Client: My target is a phage-related protein: MYTVEFYETSAGESDVWDFLEELRLKSVTNKDARIQYNQMVFYIDLLSKNGTRMPDKITKNINEDIWELRPGNNRVFYFYYRDNTFVLLHHFRKKSMKTPSQEIERAKRERDDYKKRKDADKK

My starting nanobody is: QLQLVESGGGLVQAGGSMRLSCAASGFDSDYGMGWHRQAPGKQRELVAKIFVFLTNYDDSVKGRFTISRDNTKNTVYLQMNSLKVEDTAVYYCAARTLEDPKFVYYWGQGTQVTVSS

Backbone model:
């Protein structure tokens, strides 16, 4: 069983956490938000239980150690950090079959920032 | 009227345990809740947050602190174990809701936690 963490900027902002909260709060009156919320939560739970050993329709390696979780038309970039921990970086909405390079580059910056701050905290 | 009332703070020896409580009232929808702390001369920092079943912790408290929520009492708890002198701070309960298009934060008045060596 894996731990799933949510990447936060140095200002404490978390794209994936905030998106989940927004979807849940809107789901009372918005069916599409409710569907997206349930898909996001279900796929995050699958990641925590199975790791990366799931079909490409659920999760796929995109670049280096960056993976994407594929809940419906949403995409969540994540990477494996040590100690059975996956770190969710940010989300975006799929608009085409190609993963946009800007989203990959953002995910790499978020991963590098996470690692830099975690390594500093350990020292 | 939206209100957050903390309780449970006080003096404790290092290595000890303490449980903080925060009762929320006046909220009519789901909301995120959390605990922040502010030590003397430092900025307020996130300690832990909870939304539905999701939790997140600051690295300095991971494995020692546990956030939990009792929906029947509209109360969030912070169980603090293996307390250290550096955990000394004023602890604030926080809640946030969505007021489209942005999140709006509500704060309690804070409760002092003092960890003596």

How does it sit?

Consultant: All structures and binding outcomes here are computed predictions, not measurements. Numbering is sequential along each chain, with no antibody scheme.

The binder's CDR2 lays F51, F53 and L54 over a hydrophobic patch including target F6, W17 and V41. Salt bridges flank it: binder D30 pairs with target R24, binder K49 with target E8, and binder R96 with target D18 and E21.

Client: What do L54F, N56R and F103S do in the first round?

Consultant: Together they are predicted to diminish binding. In CDR2, F54 reaches further, to target L20, V41 and I44, while R56 forms a salt bridge with target E8 and binder K49 loses its own. In CDR3, S103 gives up the ring's packing against target D18, E21 and E22. The losses may outweigh the gains, but no single edit can be blamed.

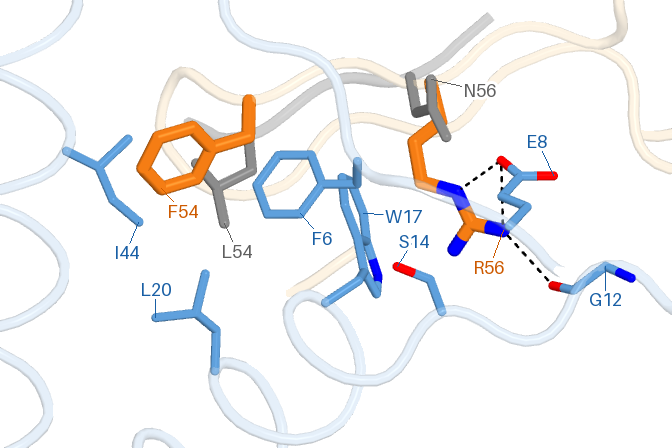
L54F and N56R near target F6, E8 and W17, with old side chains gray, new ones orange and target residues blue. Here and below, any dashes link polar atoms that lie close in one sampled model; the text counts only contacts that most of the models share.

Client: What about T97Y in CDR3?

Consultant: Predicted affinity falls sharply. Threonine only grazes target L25, and with tyrosine the binder has no reliable placement. The ring may be too bulky, though the contacts don't settle that.

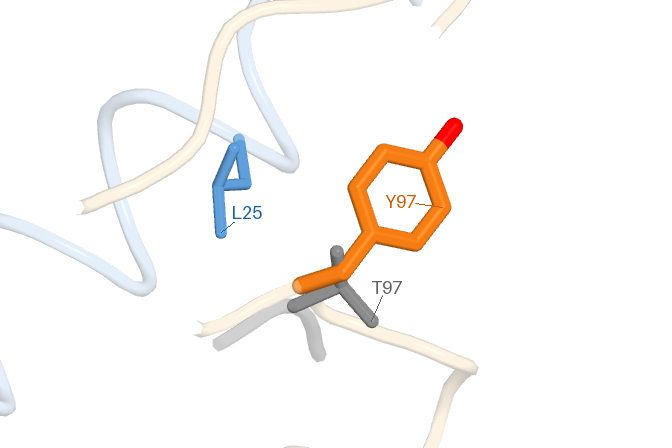
T97Y beside target L25.

Client: And F51M, F53K and L54G together?

Consultant: Predicted binding is greatly reduced. The original CDR2 residues cover target F6, W17, E21, R24 and V41, whereas the variant finds no convincing fit. Adding a charge and removing a side chain could both suit this oily patch poorly.

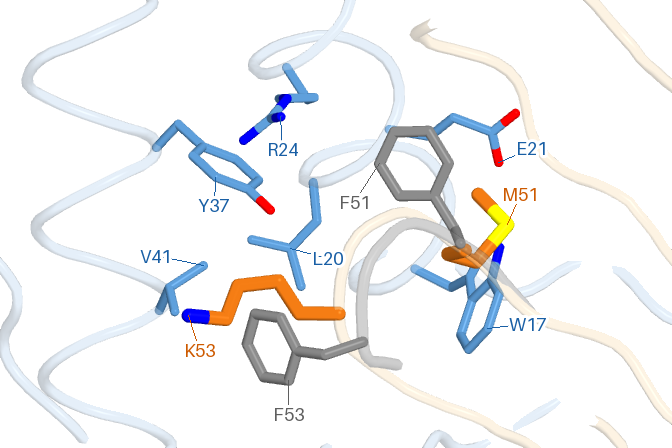
F51M and F53K laid onto the earlier pose, near target W17, Y37 and V41.

Client: How does I50A in CDR2 fare?

Consultant: It is predicted to diminish binding severely. Isoleucine hardly meets target W17, yet alanine leaves the pose uncertain. Perhaps the larger side chain supports the loop from within.

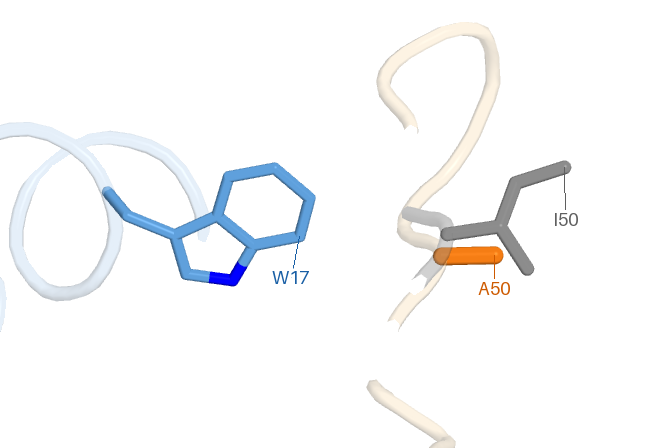
I50A beside target W17.

Client: And G32D in CDR1?

Consultant: Predicted affinity falls. The glycine backbone hydrogen-bonds to target E21, while aspartate lies against target F42 in a different pose. An acid so near that glutamate may be repelled.

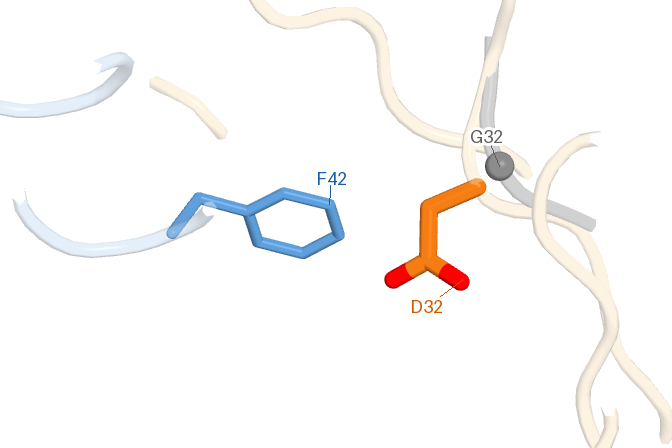
G32D near target F42, with the old binder laid onto the new pose.

Client: What happens with R96V in CDR3?

Consultant: Predicted binding is much reduced. Arginine bridges target D18 and E21, which a short, neutral valine cannot do, and no dependable pose emerges.

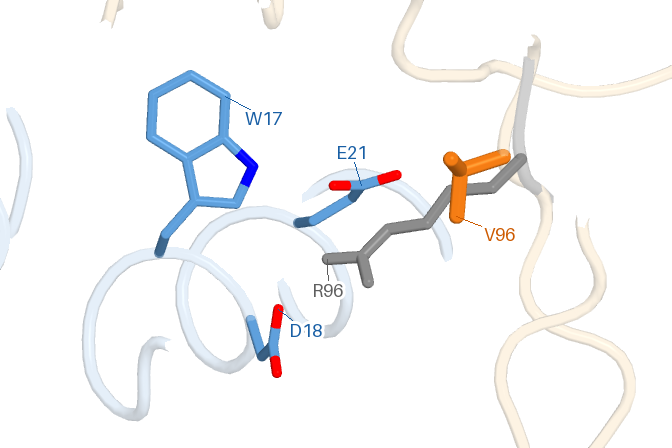
R96V laid onto the earlier pose, near target W17, D18 and E21.

Client: And R96Y?

Consultant: Predicted affinity again falls steeply, with the placement unresolved. Tyrosine offers bulk and a hydroxyl, but apparently neither replaces a positive charge beside those two target acids.

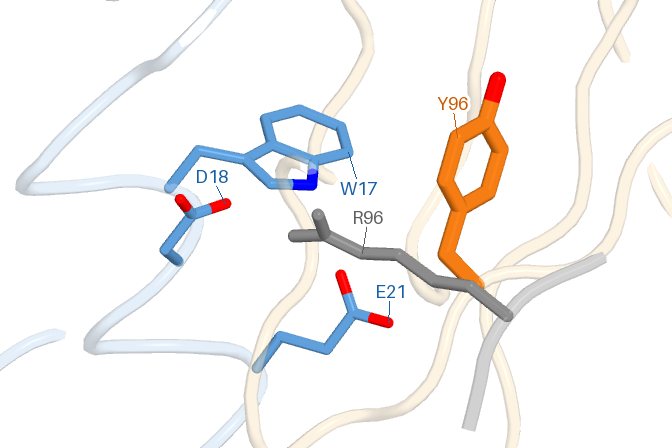
R96Y laid onto the earlier pose, near target W17, D18 and E21.

Client: What does D30T do in CDR1?

Consultant: It is predicted to diminish binding greatly. Threonine cannot keep the salt bridge to target R24, and the model yields no trustworthy pose. This small side chain probably offers little in exchange.

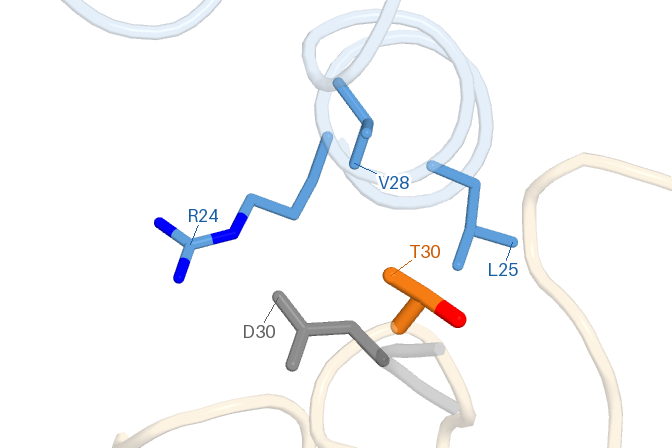
D30T laid onto the earlier pose, near target R24 and L25.

Client: How about F51M alone?

Consultant: Predicted binding is improved, and this variant replaces the start as the current lead. Methionine keeps the contacts with target W17, E21 and R24 and adds L20, suggesting that a flexible chain fits this helix better than a rigid ring. The earlier triple's predicted loss therefore likely involves F53K, L54G or the combination.

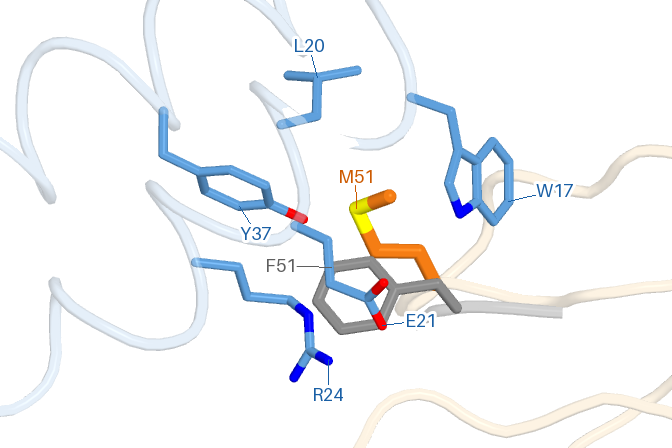
F51M among target W17, L20, E21 and R24.

Client: With M51 in place, what does R96N do?

Consultant: Predicted affinity falls a long way. Asparagine is polar but cannot form the salt bridges to target D18 and E21, and no clear pose results. All three replacements point to a need for arginine's charge and reach.

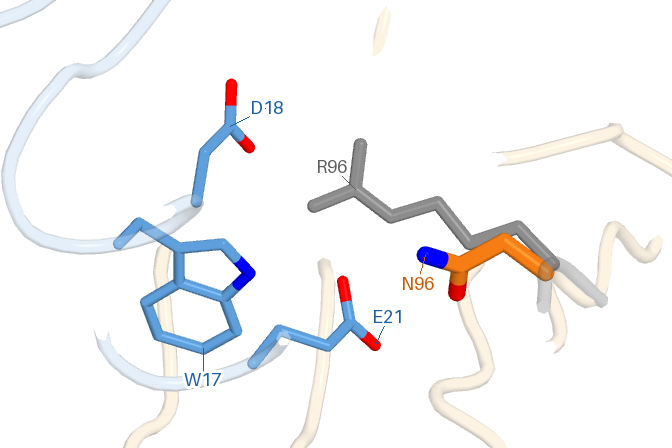
R96N laid onto the earlier pose, near target W17, D18 and E21.

Client: And V52D in CDR2?

Consultant: It is predicted to boost binding greatly, and joins F51M in the current lead. Valine only brushes target R24 and Y37, whereas aspartate hydrogen-bonds to Y37. A carboxylate seems to suit this polar spot well enough to outweigh losing the backbone bond from binder G32 to target E21.

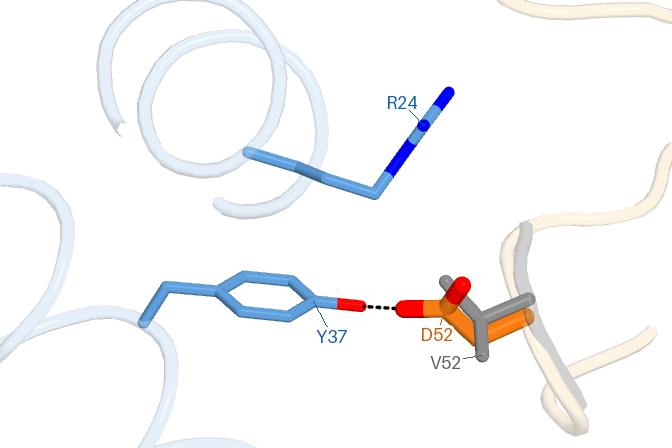
V52D beside target R24 and Y37.

Client: What comes of a round with Y31F, K49F and L54Y?

Consultant: Predicted binding is sharply reduced. In the current lead, CDR1's Y31 makes a backbone hydrogen bond with target R24, binder K49 pairs with target E8, and binder L54 rests on target F6 and W17. The variant cannot be placed reliably. Losing the lysine's charge is a plausible cause, but this round doesn't isolate it.

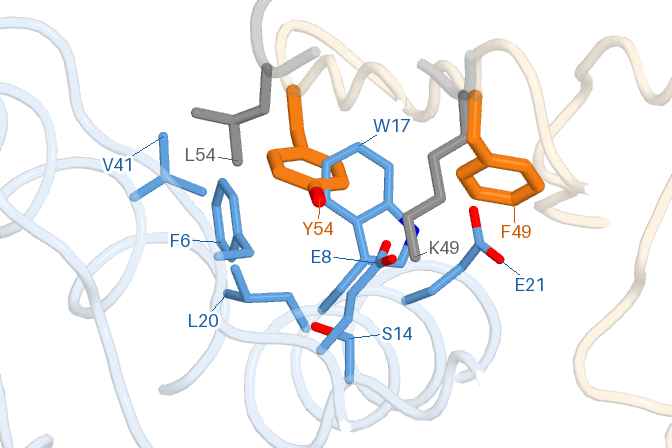
L54Y and K49F laid onto the earlier pose, near target F6, E8 and W17.

Client: And S29G, N56S and D100S?

Consultant: Predicted affinity rises, so all three enter the current lead. CDR1 position 29 has no lasting target contact either way. In CDR2, S56 stays on target W17 but gives up touching F6 and hydrogen-bonding to E8. In CDR3, S100 loses a salt bridge to target K26 but also removes a negative charge near target E22. That relief may help, though the edits' shares are unknown.

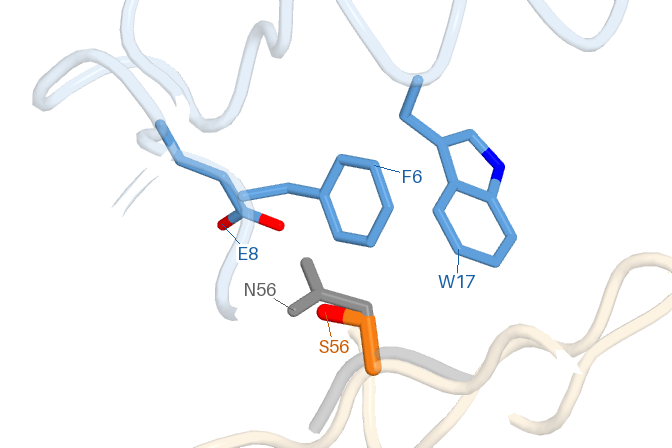
N56S near target F6, E8 and W17.

Client: What about D30Y?

Consultant: Predicted binding is essentially unchanged, and the current lead keeps D30. Tyrosine lies against target R24 and L25, while binder D52 takes over the salt bridge to R24. That may explain the contrast with D30T, which has neither a large ring nor D52 to compensate.

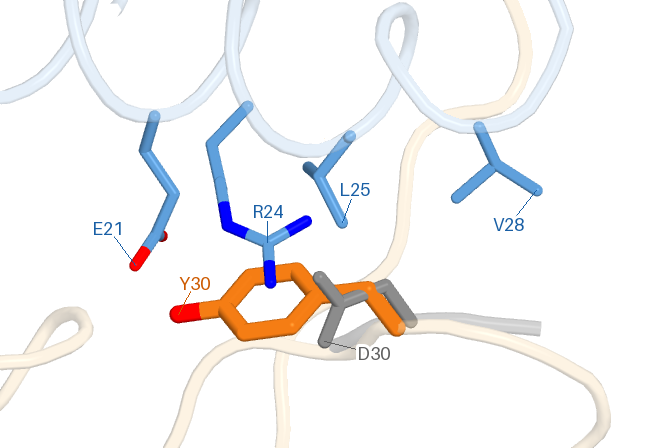
D30Y beside target R24 and L25.

Client: And M51F on this background?

Consultant: Predicted affinity falls substantially. The ring retains target W17, E21 and R24 but loses methionine's contacts with L20 and Y37. Nearby polar contacts also shift, with binder Y31 losing its backbone bond. Flexibility again appears to suit this position.

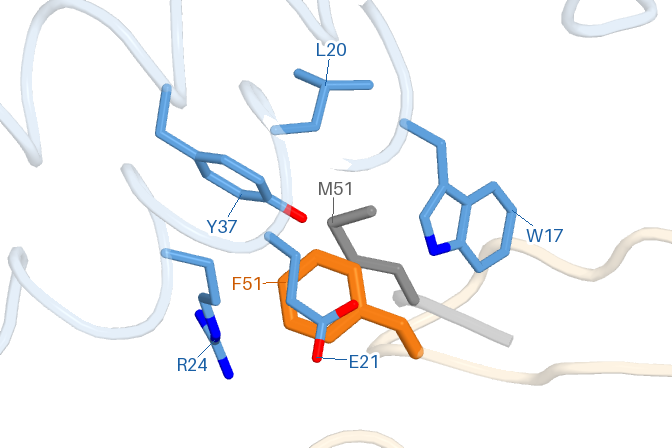
M51F among target W17, L20, R24 and Y37.

Client: What does K49W do in CDR2?

Consultant: It is predicted to diminish binding heavily. Lysine both rests on target W17 and pairs with target E8, and with tryptophan no credible pose appears. Lost charge, added bulk or both could be responsible.

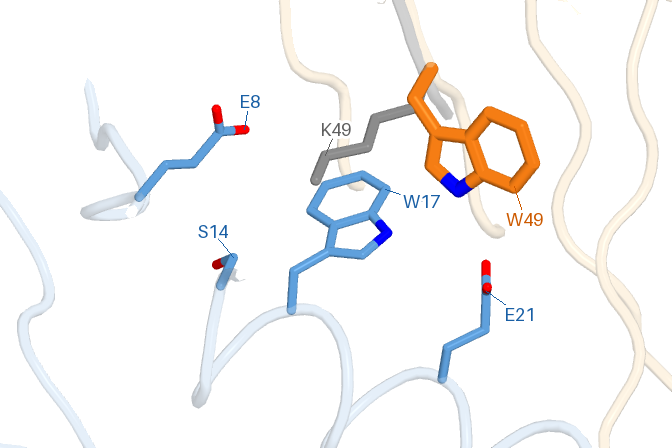
K49W laid onto the earlier pose, near target E8 and W17.

Client: Which design ranks highest overall?

Consultant: The one carrying S29G, F51M, V52D, N56S and D100S, with predicted binding far above the start and a confidently modelled interface: QLQLVESGGGLVQAGGSMRLSCAASGFDGDYGMGWHRQAPGKQRELVAKIMDFLTSYDDSVKGRFTISRDNTKNTVYLQMNSLKVEDTAVYYCAARTLESPKFVYYWGQGTQVTVSS

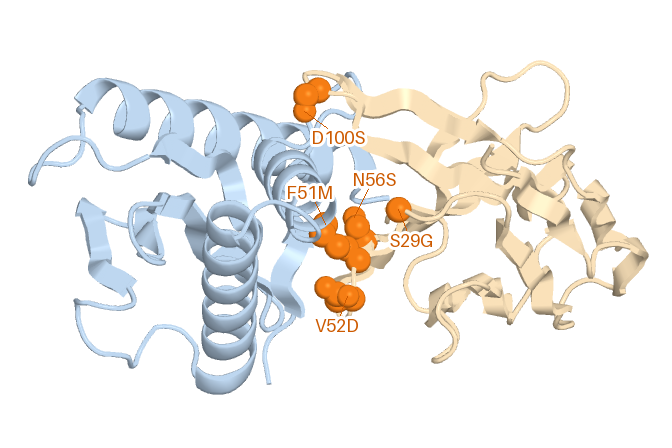
The final complex, with the target pale blue, the binder pale orange and side chains that differ from the start as orange spheres.

Client: So what does this target want from a binder?

Consultant: The predictions favor a hydrophobic center bordered by matched polar groups. On the binder, that means flexible M51 against target W17 and L20, F53 and L54 over target V41 and F6, and D52 accepting a hydrogen bond from target Y37. They favor long, positive side chains at binder 49 and 96, facing target E8 and the D18/E21 pair respectively, plus an acid within reach of target R24. Binder position 30 tolerates tyrosine in a design carrying D52.

They argue against neutral replacements at binder 49 or 96, phenylalanine at 51, threonine at 30, aspartate at 32, alanine at 50 and tyrosine at 97. Keeping binder F53, L54 and F103 also looks prudent, though that evidence comes only from combined edits.